# Mutating a nanobody against ribosomal protein bL17

The target is bacterial large ribosomal subunit protein bL17.

Target sequence: MGRKLGRSSAQRNALRRTLITQLIEKERIETTEAKAKFVRADAEKLITLAKRGLSARENEPEATATARAVHARRLIAARLNDPEVVKKLFDTIAPRYDKRAGGYTRILKLGRRLGDAAEMVLLEMVEE

Starting nanobody, numbered sequentially along the chain: QVQLVESGGGLVQAGGSLRLSCGASGTIIRILGMGWYRQASGKQRELVASIFTLGNTDYADSVKGRFTISRDNAKNTVYLQMNSLKPEDTAVYYCKAVVLLNGESDEYWGQGTQVTVSS

Here is the predicted structure of the unmutated complex.
Amino acid sequence: MGRKLGRSSAQRNALRRTLITQLIEKERIETTEAKAKFVRADAEKLITLAKRGLSARENEPEATATARAVHARRLIAARLNDPEVVKKLFDTIAPRYDKRAGGYTRILKLGRRLGDAAEMVLLEMVEE
Amino acid sequence: QVQLVESGGGLVQAGGSLRLSCGASGTIIRILGMGWYRQASGKQRELVASIFTLGNTDYADSVKGRFTISRDNAKNTVYLQMNSLKPEDTAVYYCKAVVLLNGESDEYWGQGTQVTVSS
């Protein structure tokens, strides 16, 4: 993202947020390998955070569990562009990977595109 | 493992049209992308058109507006519709597929089909 001249930190953060949101919403995105790598890292952190919030409700006293879940949702909402995608992360994505300790996404090489010859990849959610 | 078979090449007059097909067969879990390359006599092989997993396409400038790549996922087949053909389009056209095998992507190539455009 920040390898081209003329992009501000705010523009890079907005693109990052958009790509992460799209990945969780669509569960697959096509992008450059460079973008996929940093989006992947952030997206997996958000999935882990959602899982921790959900786990607290089942394993901790109600007051502590509620505080942890609210905190997790707040952090996730700050990183995603769409409240419905936040809801999906908690209701669908995080429960899907309840028993998985990580590695929720994969990067599959698609080949280079014309123009800048950037390596294109499919970044997608793994099956359970 | 995976085999690609091109068809639809031949001799055609300038201004004419051809439709190339490339069928993929064998042990295929998933096709991630397909494309057409061409190699004219004495030249390096060049990308003509690609279509990726989500349907995004990429075209060489020399063929934009004249060629259209499409696919039929049920048949593991990619097509290249070539309209308004020019003598400069004369080449062997090769199909390439990027296939998911054993958790990794691999490239496969067809044997090529000759397209000859006469003036």

All structures and binding outcomes here are computed estimates, and none has been measured.

## Step 1: Arg30 to Asn, Phe52 to Arg and Thr53 to His

True or false: this triple mutant and the starting binder bind the target about equally?

Prediction: False; the mutant binds far worse, so the starting design remains the running best. There, binder Arg30 in CDR1 forms a salt bridge with target Glu124, despite sitting near the target's positive Arg28 and Arg106. In CDR2, Phe52 rests on target Leu110, while Thr53 meets target Leu122 and makes a backbone hydrogen bond with target Glu30. The mutant cannot be placed reliably, and no single mutation can be blamed.

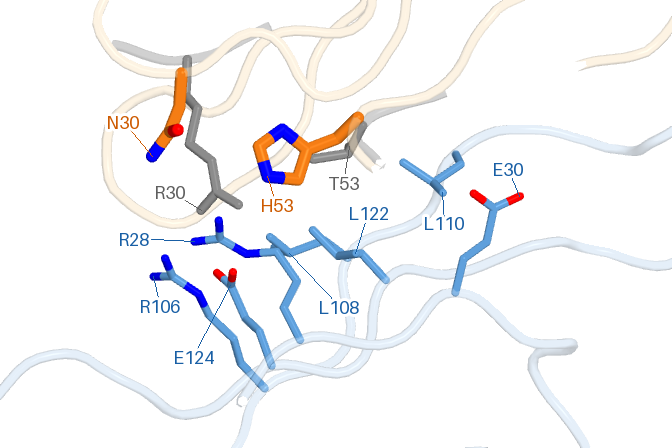
Thr53 to His and Arg30 to Asn, with old side chains gray, new ones orange and target residues blue, including Glu30, Leu122 and Glu124. These views use one predicted model apiece and draw its polar contacts as dashes; some don't hold up in repeat predictions, and the text doesn't count them.

## Step 2: Leu32 to Val

Would you expect Leu32 to Val to help the binder engage the target?

Prediction: No, it should greatly hinder engagement. Leu32 in CDR1 lies against target Leu108 and Leu110, a hydrophobic patch on a strand. Valine is also hydrophobic, but is shorter and branches nearer the backbone. It may fail to reach the patch, though no dependable model of the complex confirms this. Leu32 stays.

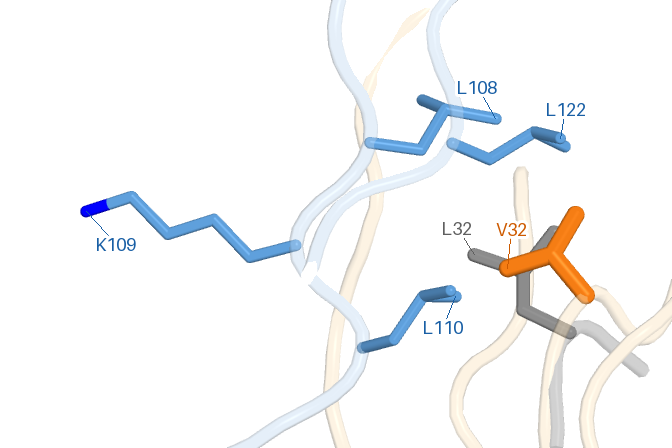
Leu32 to Val beside target Leu108 and Leu110.

## Step 3: Arg30 to Gln, Phe52 to Leu and Thr53 to Lys

Do these three mutations hurt binding?

Prediction: Yes, severely, and they are discarded. Glutamine lacks the charge for the salt bridge to target Glu124, leucine removes the ring from target Leu110, and lysine puts a long, charged chain where threonine meets target Leu122. Any of these could matter, and the new contacts are uncertain.

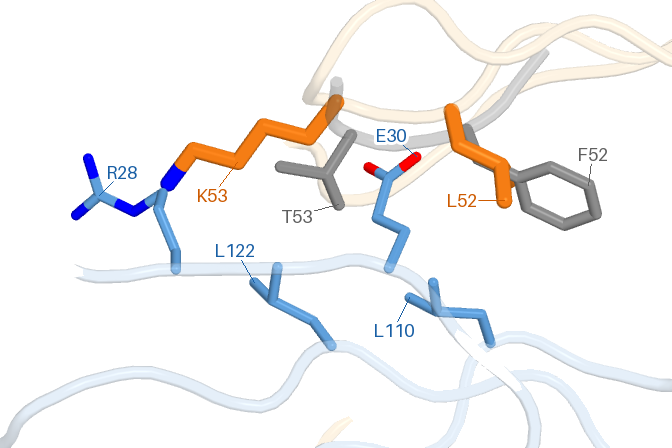
Thr53 to Lys and Phe52 to Leu near target Glu30, Leu110 and Leu122.

## Step 4: Asp58 to Gly

Is the Asp58 to Gly variant worse at binding than the running best?

Prediction: No, it is about equivalent. Asp58 in CDR2 touches the target's loop residue Leu114 and hydrogen-bonds to its backbone; glycine only grazes it. Meanwhile, binder Phe52 gains contact with target Met120, and binder Leu54 loses target Arg28. The hydrogen bond seems dispensable, or its loss is offset. With no gain, Asp58 stays.

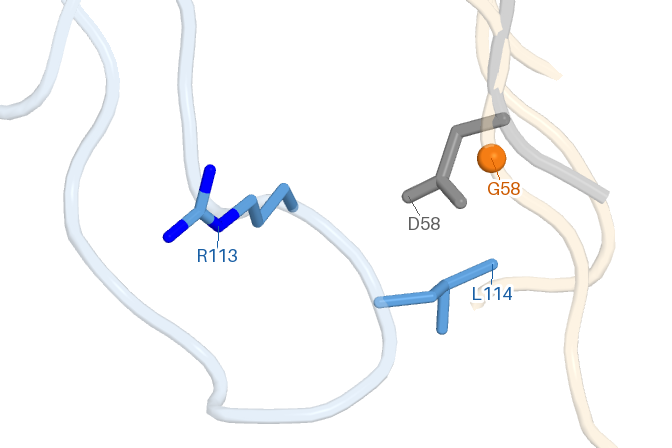
Asp58 to Gly beside target Arg113 and Leu114.

## Step 5: Leu32 to Met and Asn56 to Thr

How do these mutations affect the thermodynamic favourability of binding?

Prediction: It goes down, and neither is kept. Flexible methionine may fit target Leu108 and Leu110 less snugly than leucine, while threonine may disturb the hydrogen bond from CDR2's Asn56 to target Glu30. The variant's placement is unclear, and the two effects cannot be separated.

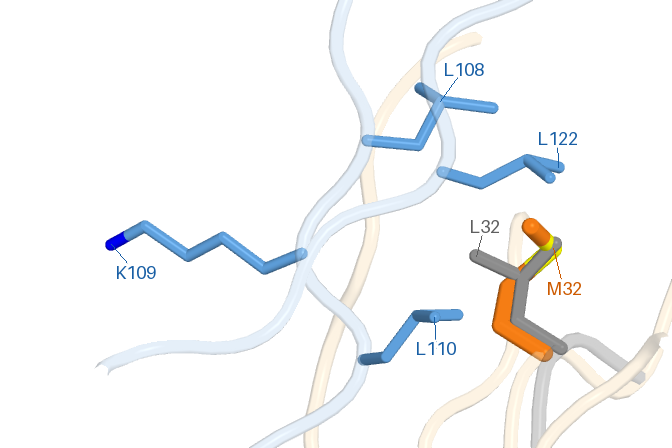
Leu32 to Met near target Leu108 and Leu110.

## Step 6: Tyr59 to Gln

True or false: the Tyr59 to Gln variant and the running best bind about equally?

Prediction: True, about equally. Tyrosine and glutamine alike only brush target Leu114 from this CDR2 position, which suggests that the ring adds little to the interface. The running best is unchanged.

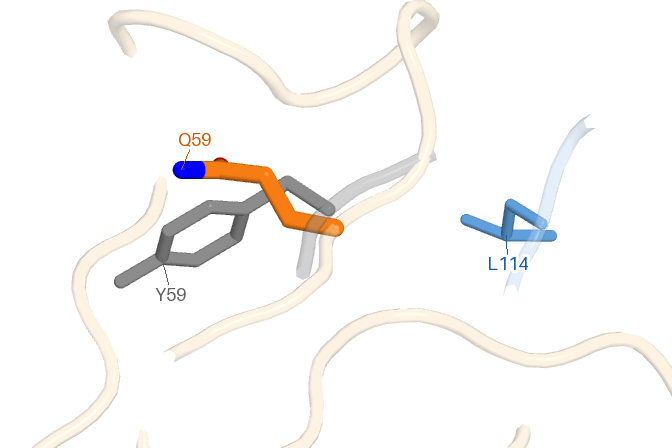
Tyr59 to Gln near target Leu114.

## Step 7: Tyr59 to Asn and Val98 to Gln

Would you expect this pair to help the binder engage the target?

Prediction: No, engagement seems unaffected, and the pair is not adopted. Binder position 59 still scarcely reaches target Leu114. In CDR3, Gln98 leans on target Leu110 as valine does, perhaps through the nonpolar part of its side chain. Binder Ser105 gains packing against target Lys109, while binder Leu54 loses it with target Arg28.

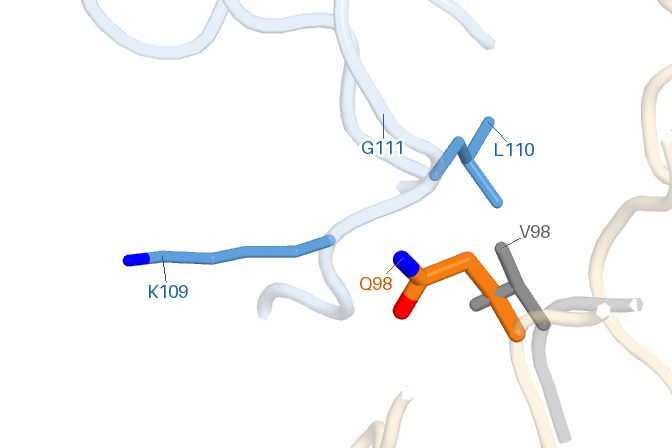
Val98 to Gln beside target Lys109, Leu110 and Gly111.

## Step 8: Thr53 to Asn

Does Thr53 to Asn hurt binding?

Prediction: Yes, badly, so the binder keeps Thr53. Threonine sits against target Leu122 and shares a backbone hydrogen bond with target Glu30. Asparagine is more polar and lacks threonine's methyl group, so it may suit that leucine poorly, although no trustworthy bound structure emerges. A change here is enough for a large predicted loss, making position 53 a suspect in steps 1 and 3.

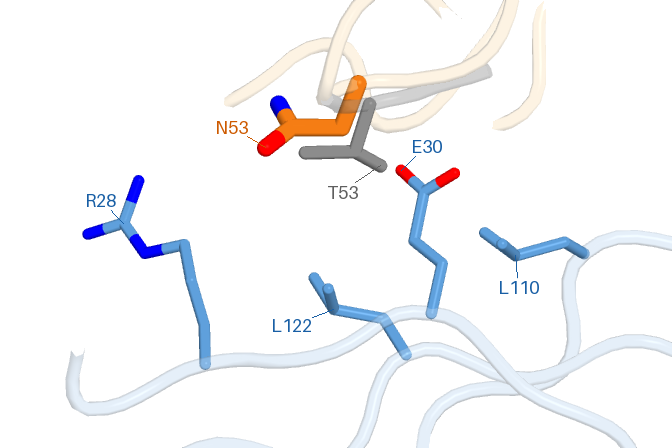
Thr53 to Asn near target Glu30 and Leu122.

## Step 9: Phe52 to Thr and Ser105 to Gln

Is this double mutant worse at binding than the running best?

Prediction: No, it is better, and it becomes the running best. Binder Thr52 retains contact with target Leu110 and adds packing and a hydrogen bond with target Glu30, whose carboxylate suits a hydroxyl partner. In CDR3, Gln105 preserves serine's hydrogen bond to the target's Lys109 backbone, and its longer chain lies against target Leu108 and Lys109.

Binder Asn56 also settles against target Glu30. However, binder Thr53 and Leu54 lose their backbone hydrogen bonds to that residue, and Thr53 leaves target Leu122. Either mutation, or both, could supply the net gain.

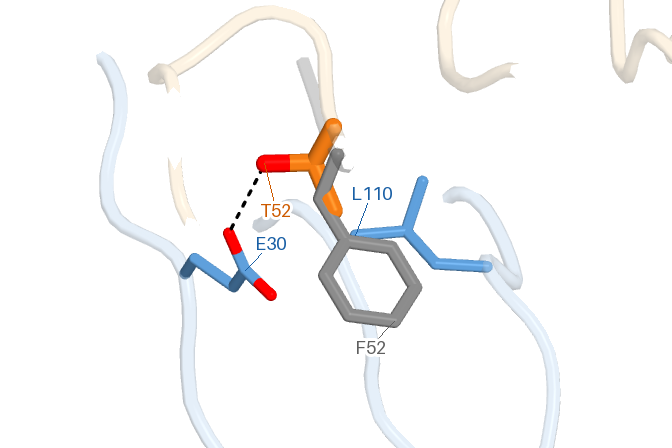
Phe52 to Thr beside target Glu30 and Leu110.

## Step 10: Val98 to Ile

How does Val98 to Ile affect the thermodynamic favourability of binding?

Prediction: It drops sharply, and the variant is set aside. In the running best, binder Val98 only skims target Lys109. Isoleucine adds just one carbon, yet the complex can no longer be modelled with confidence. The contacts do not explain so large a loss.

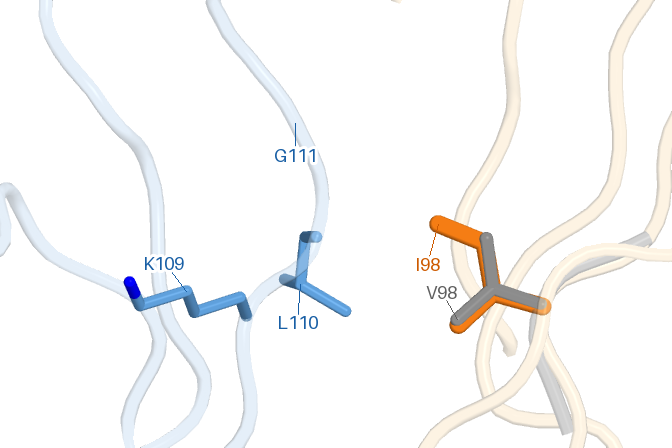
Val98 to Ile, overlaid on the earlier design's pose, near target Lys109, Leu110 and Gly111.

## Step 11: Asn56 to Thr and Asn102 to Arg

True or false: this variant and the running best bind about equally?

Prediction: False; the variant binds worse and is dropped. Binder Thr56 touches and hydrogen-bonds to target Glu30 just as asparagine does, and position 102 in CDR3 has no lasting target contact before or after. The contacts leave the decline unexplained.

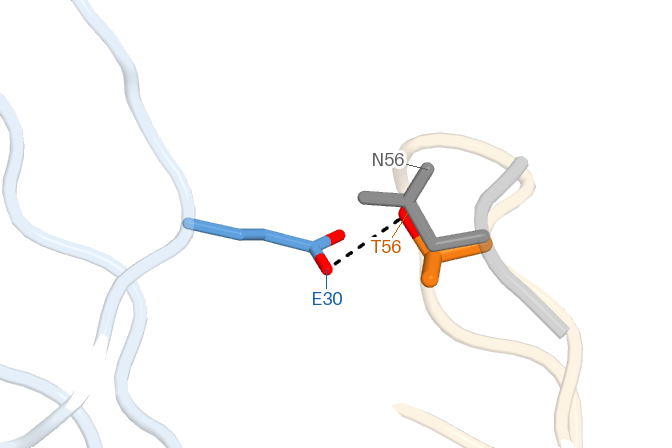
Asn56 to Thr beside target Glu30.

## Step 12: Ile28 to Val, Gly33 to Ser and Val98 to Ile

Would you expect these mutations to help the binder engage the target?

Prediction: Yes, they should help, and all three join the running best. Binder Ile98 now presses against target Leu110, whereas valine only skims target Lys109. In CDR1, Ser33 lightly touches target Leu110, where glycine makes no consistent contact, and position 28 has no regular target partner in either form.

Since Val98 to Ile alone fares much worse in step 10, its effect evidently depends on one or both CDR1 mutations. They may adjust the loops so that isoleucine fits.

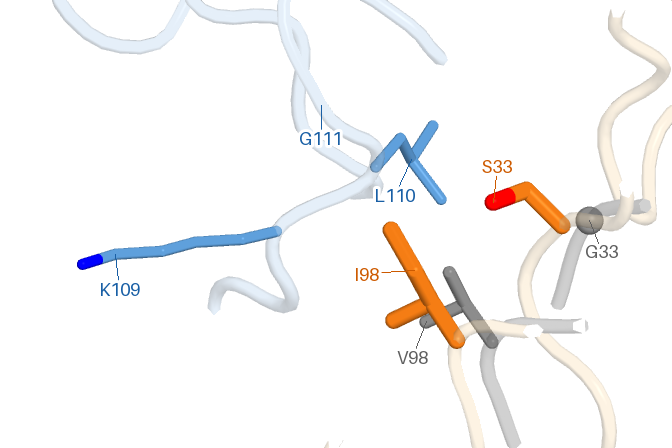
Val98 to Ile and Gly33 to Ser near target Lys109, Leu110 and Gly111.

## Step 13: Thr52 to Tyr and Gln105 to Ile

Does this pair hurt binding?

Prediction: Yes, greatly, and neither is carried forward. Tyrosine moves the hydroxyl far from where binder Thr52 meets target Glu30 and Leu110. Isoleucine replaces the flexible, polar Gln105, which lies along target Leu108 and Lys109 and hydrogen-bonds to the latter's backbone. Lost hydrogen bonds are a possible cause, but the new arrangement is unresolved and either mutation could be responsible.

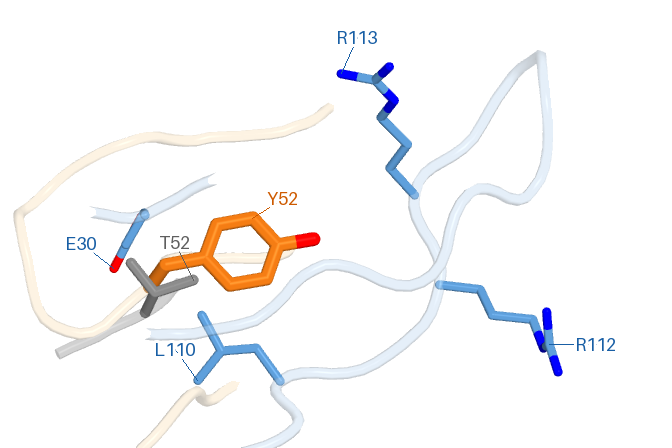
Thr52 to Tyr near target Glu30, Leu110 and Arg113.

## Step 14: Asp58 to His

Is the Asp58 to His variant worse at binding than the running best?

Prediction: Yes, it is far worse, and Asp58 stays. The binder's aspartate contacts target Leu114 and bonds to its backbone, while histidine yields no reliable binding geometry. Because glycine is tolerated in step 4, albeit in an earlier design, the ring's bulk seems a likelier problem than a missing hydrogen bond.

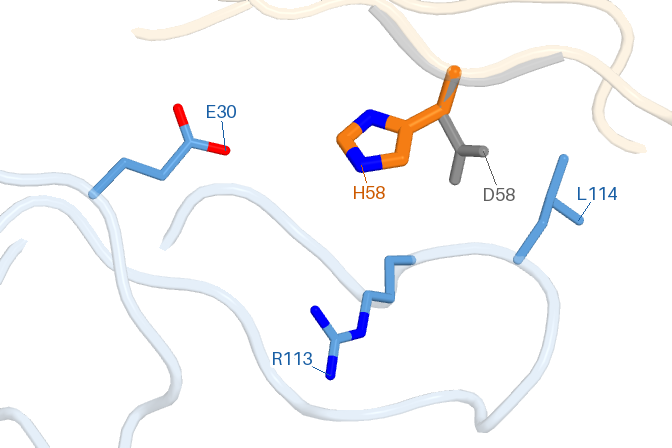
Asp58 to His, overlaid on the earlier design's pose, near target Arg113 and Leu114.

## Step 15: Leu32 to Ala and Leu100 to Met

How is the thermodynamic favourability of binding affected by this pair?

Prediction: It falls steeply, so both leucines remain. Leu32 in CDR1 and Leu100 in CDR3 each rest on target Leu108. The mutant's contacts cannot be established, but alanine removes much hydrophobic surface. That fits the other losses involving position 32, though Met100 may contribute too.

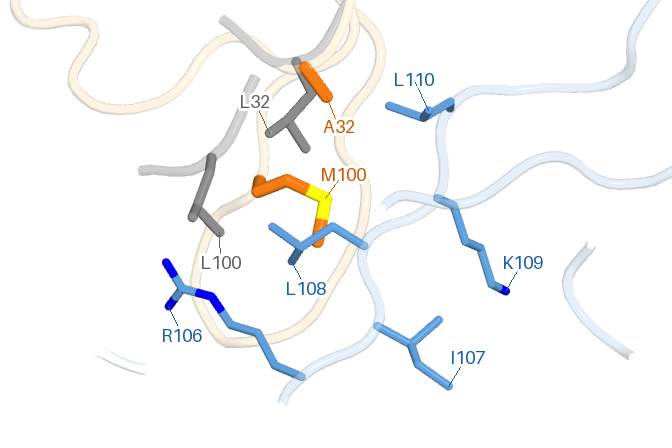
Leu100 to Met and Leu32 to Ala, overlaid on the earlier design's pose, along target Arg106 through Leu110.

## Step 16: Thr52 to Trp

True or false: the Thr52 to Trp variant and the running best bind about equally?

Prediction: False; the variant binds better and becomes the running best. Tryptophan gives up threonine's contacts with target Glu30 but spreads across target Leu110, Arg113 and Met120. Its broad ring plausibly suits both the hydrophobic side chains and the arginine's flat, charged end.

Binder Thr53 and Leu54 regain their backbone hydrogen bonds with target Glu30, although binder Asn56 loses its packing there. Binder Asp58 adds contact with target Arg113. Size alone is thus unlikely to explain the tyrosine variant's loss in step 13.

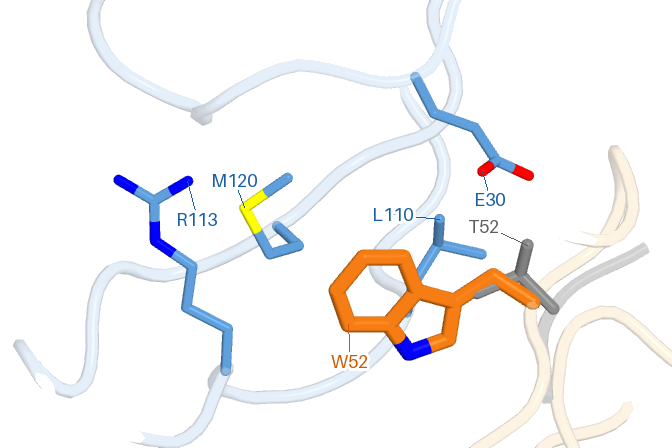
Thr52 to Trp among target Glu30, Leu110, Arg113 and Met120.

## What does this target want from a binder?

The overall best design carries Ile28 to Val, Gly33 to Ser, Phe52 to Trp, Val98 to Ile and Ser105 to Gln. It is predicted to bind far better than the start, with moderate confidence in the modelled interface.

Final sequence: QVQLVESGGGLVQAGGSLRLSCGASGTVIRILSMGWYRQASGKQRELVASIWTLGNTDYADSVKGRFTISRDNAKNTVYLQMNSLKPEDTAVYYCKAIVLLNGEQDEYWGQGTQVTVSS

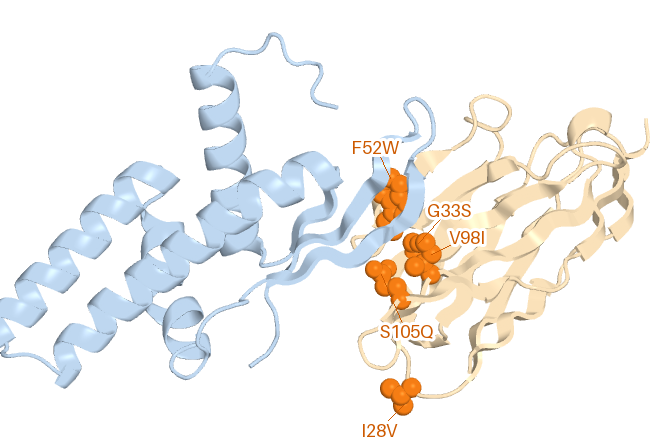
The final complex, with the target pale blue, the binder pale orange and side chains that differ from the start as orange spheres.

The predictions favor hydrophobic cover for the target's leucines: binder Leu32 and Leu100 on target Leu108, binder Trp52 and Ile98 on target Leu110, binder Thr53 and Leu54 on target Leu122, and framework Leu47 on target Leu114. Tryptophan is the favored residue tried at position 52, while Ile98 is favored only in company with Val28 and Ser33.

Around that core, they favor polar partners. Binder residues 53, 54 and 56 hydrogen-bond with target Glu30, and binder Arg30 pairs with target Glu124. Binder Ser33, Asp58 and Gln105 bond to the target backbone at Leu110, Leu114 and Lys109, respectively.

Binder position 59 appears tolerant. The predictions argue against shortening Leu32, replacing Thr53 or putting histidine at 58, and less directly against threonine at 56, which is only tried alongside other mutations.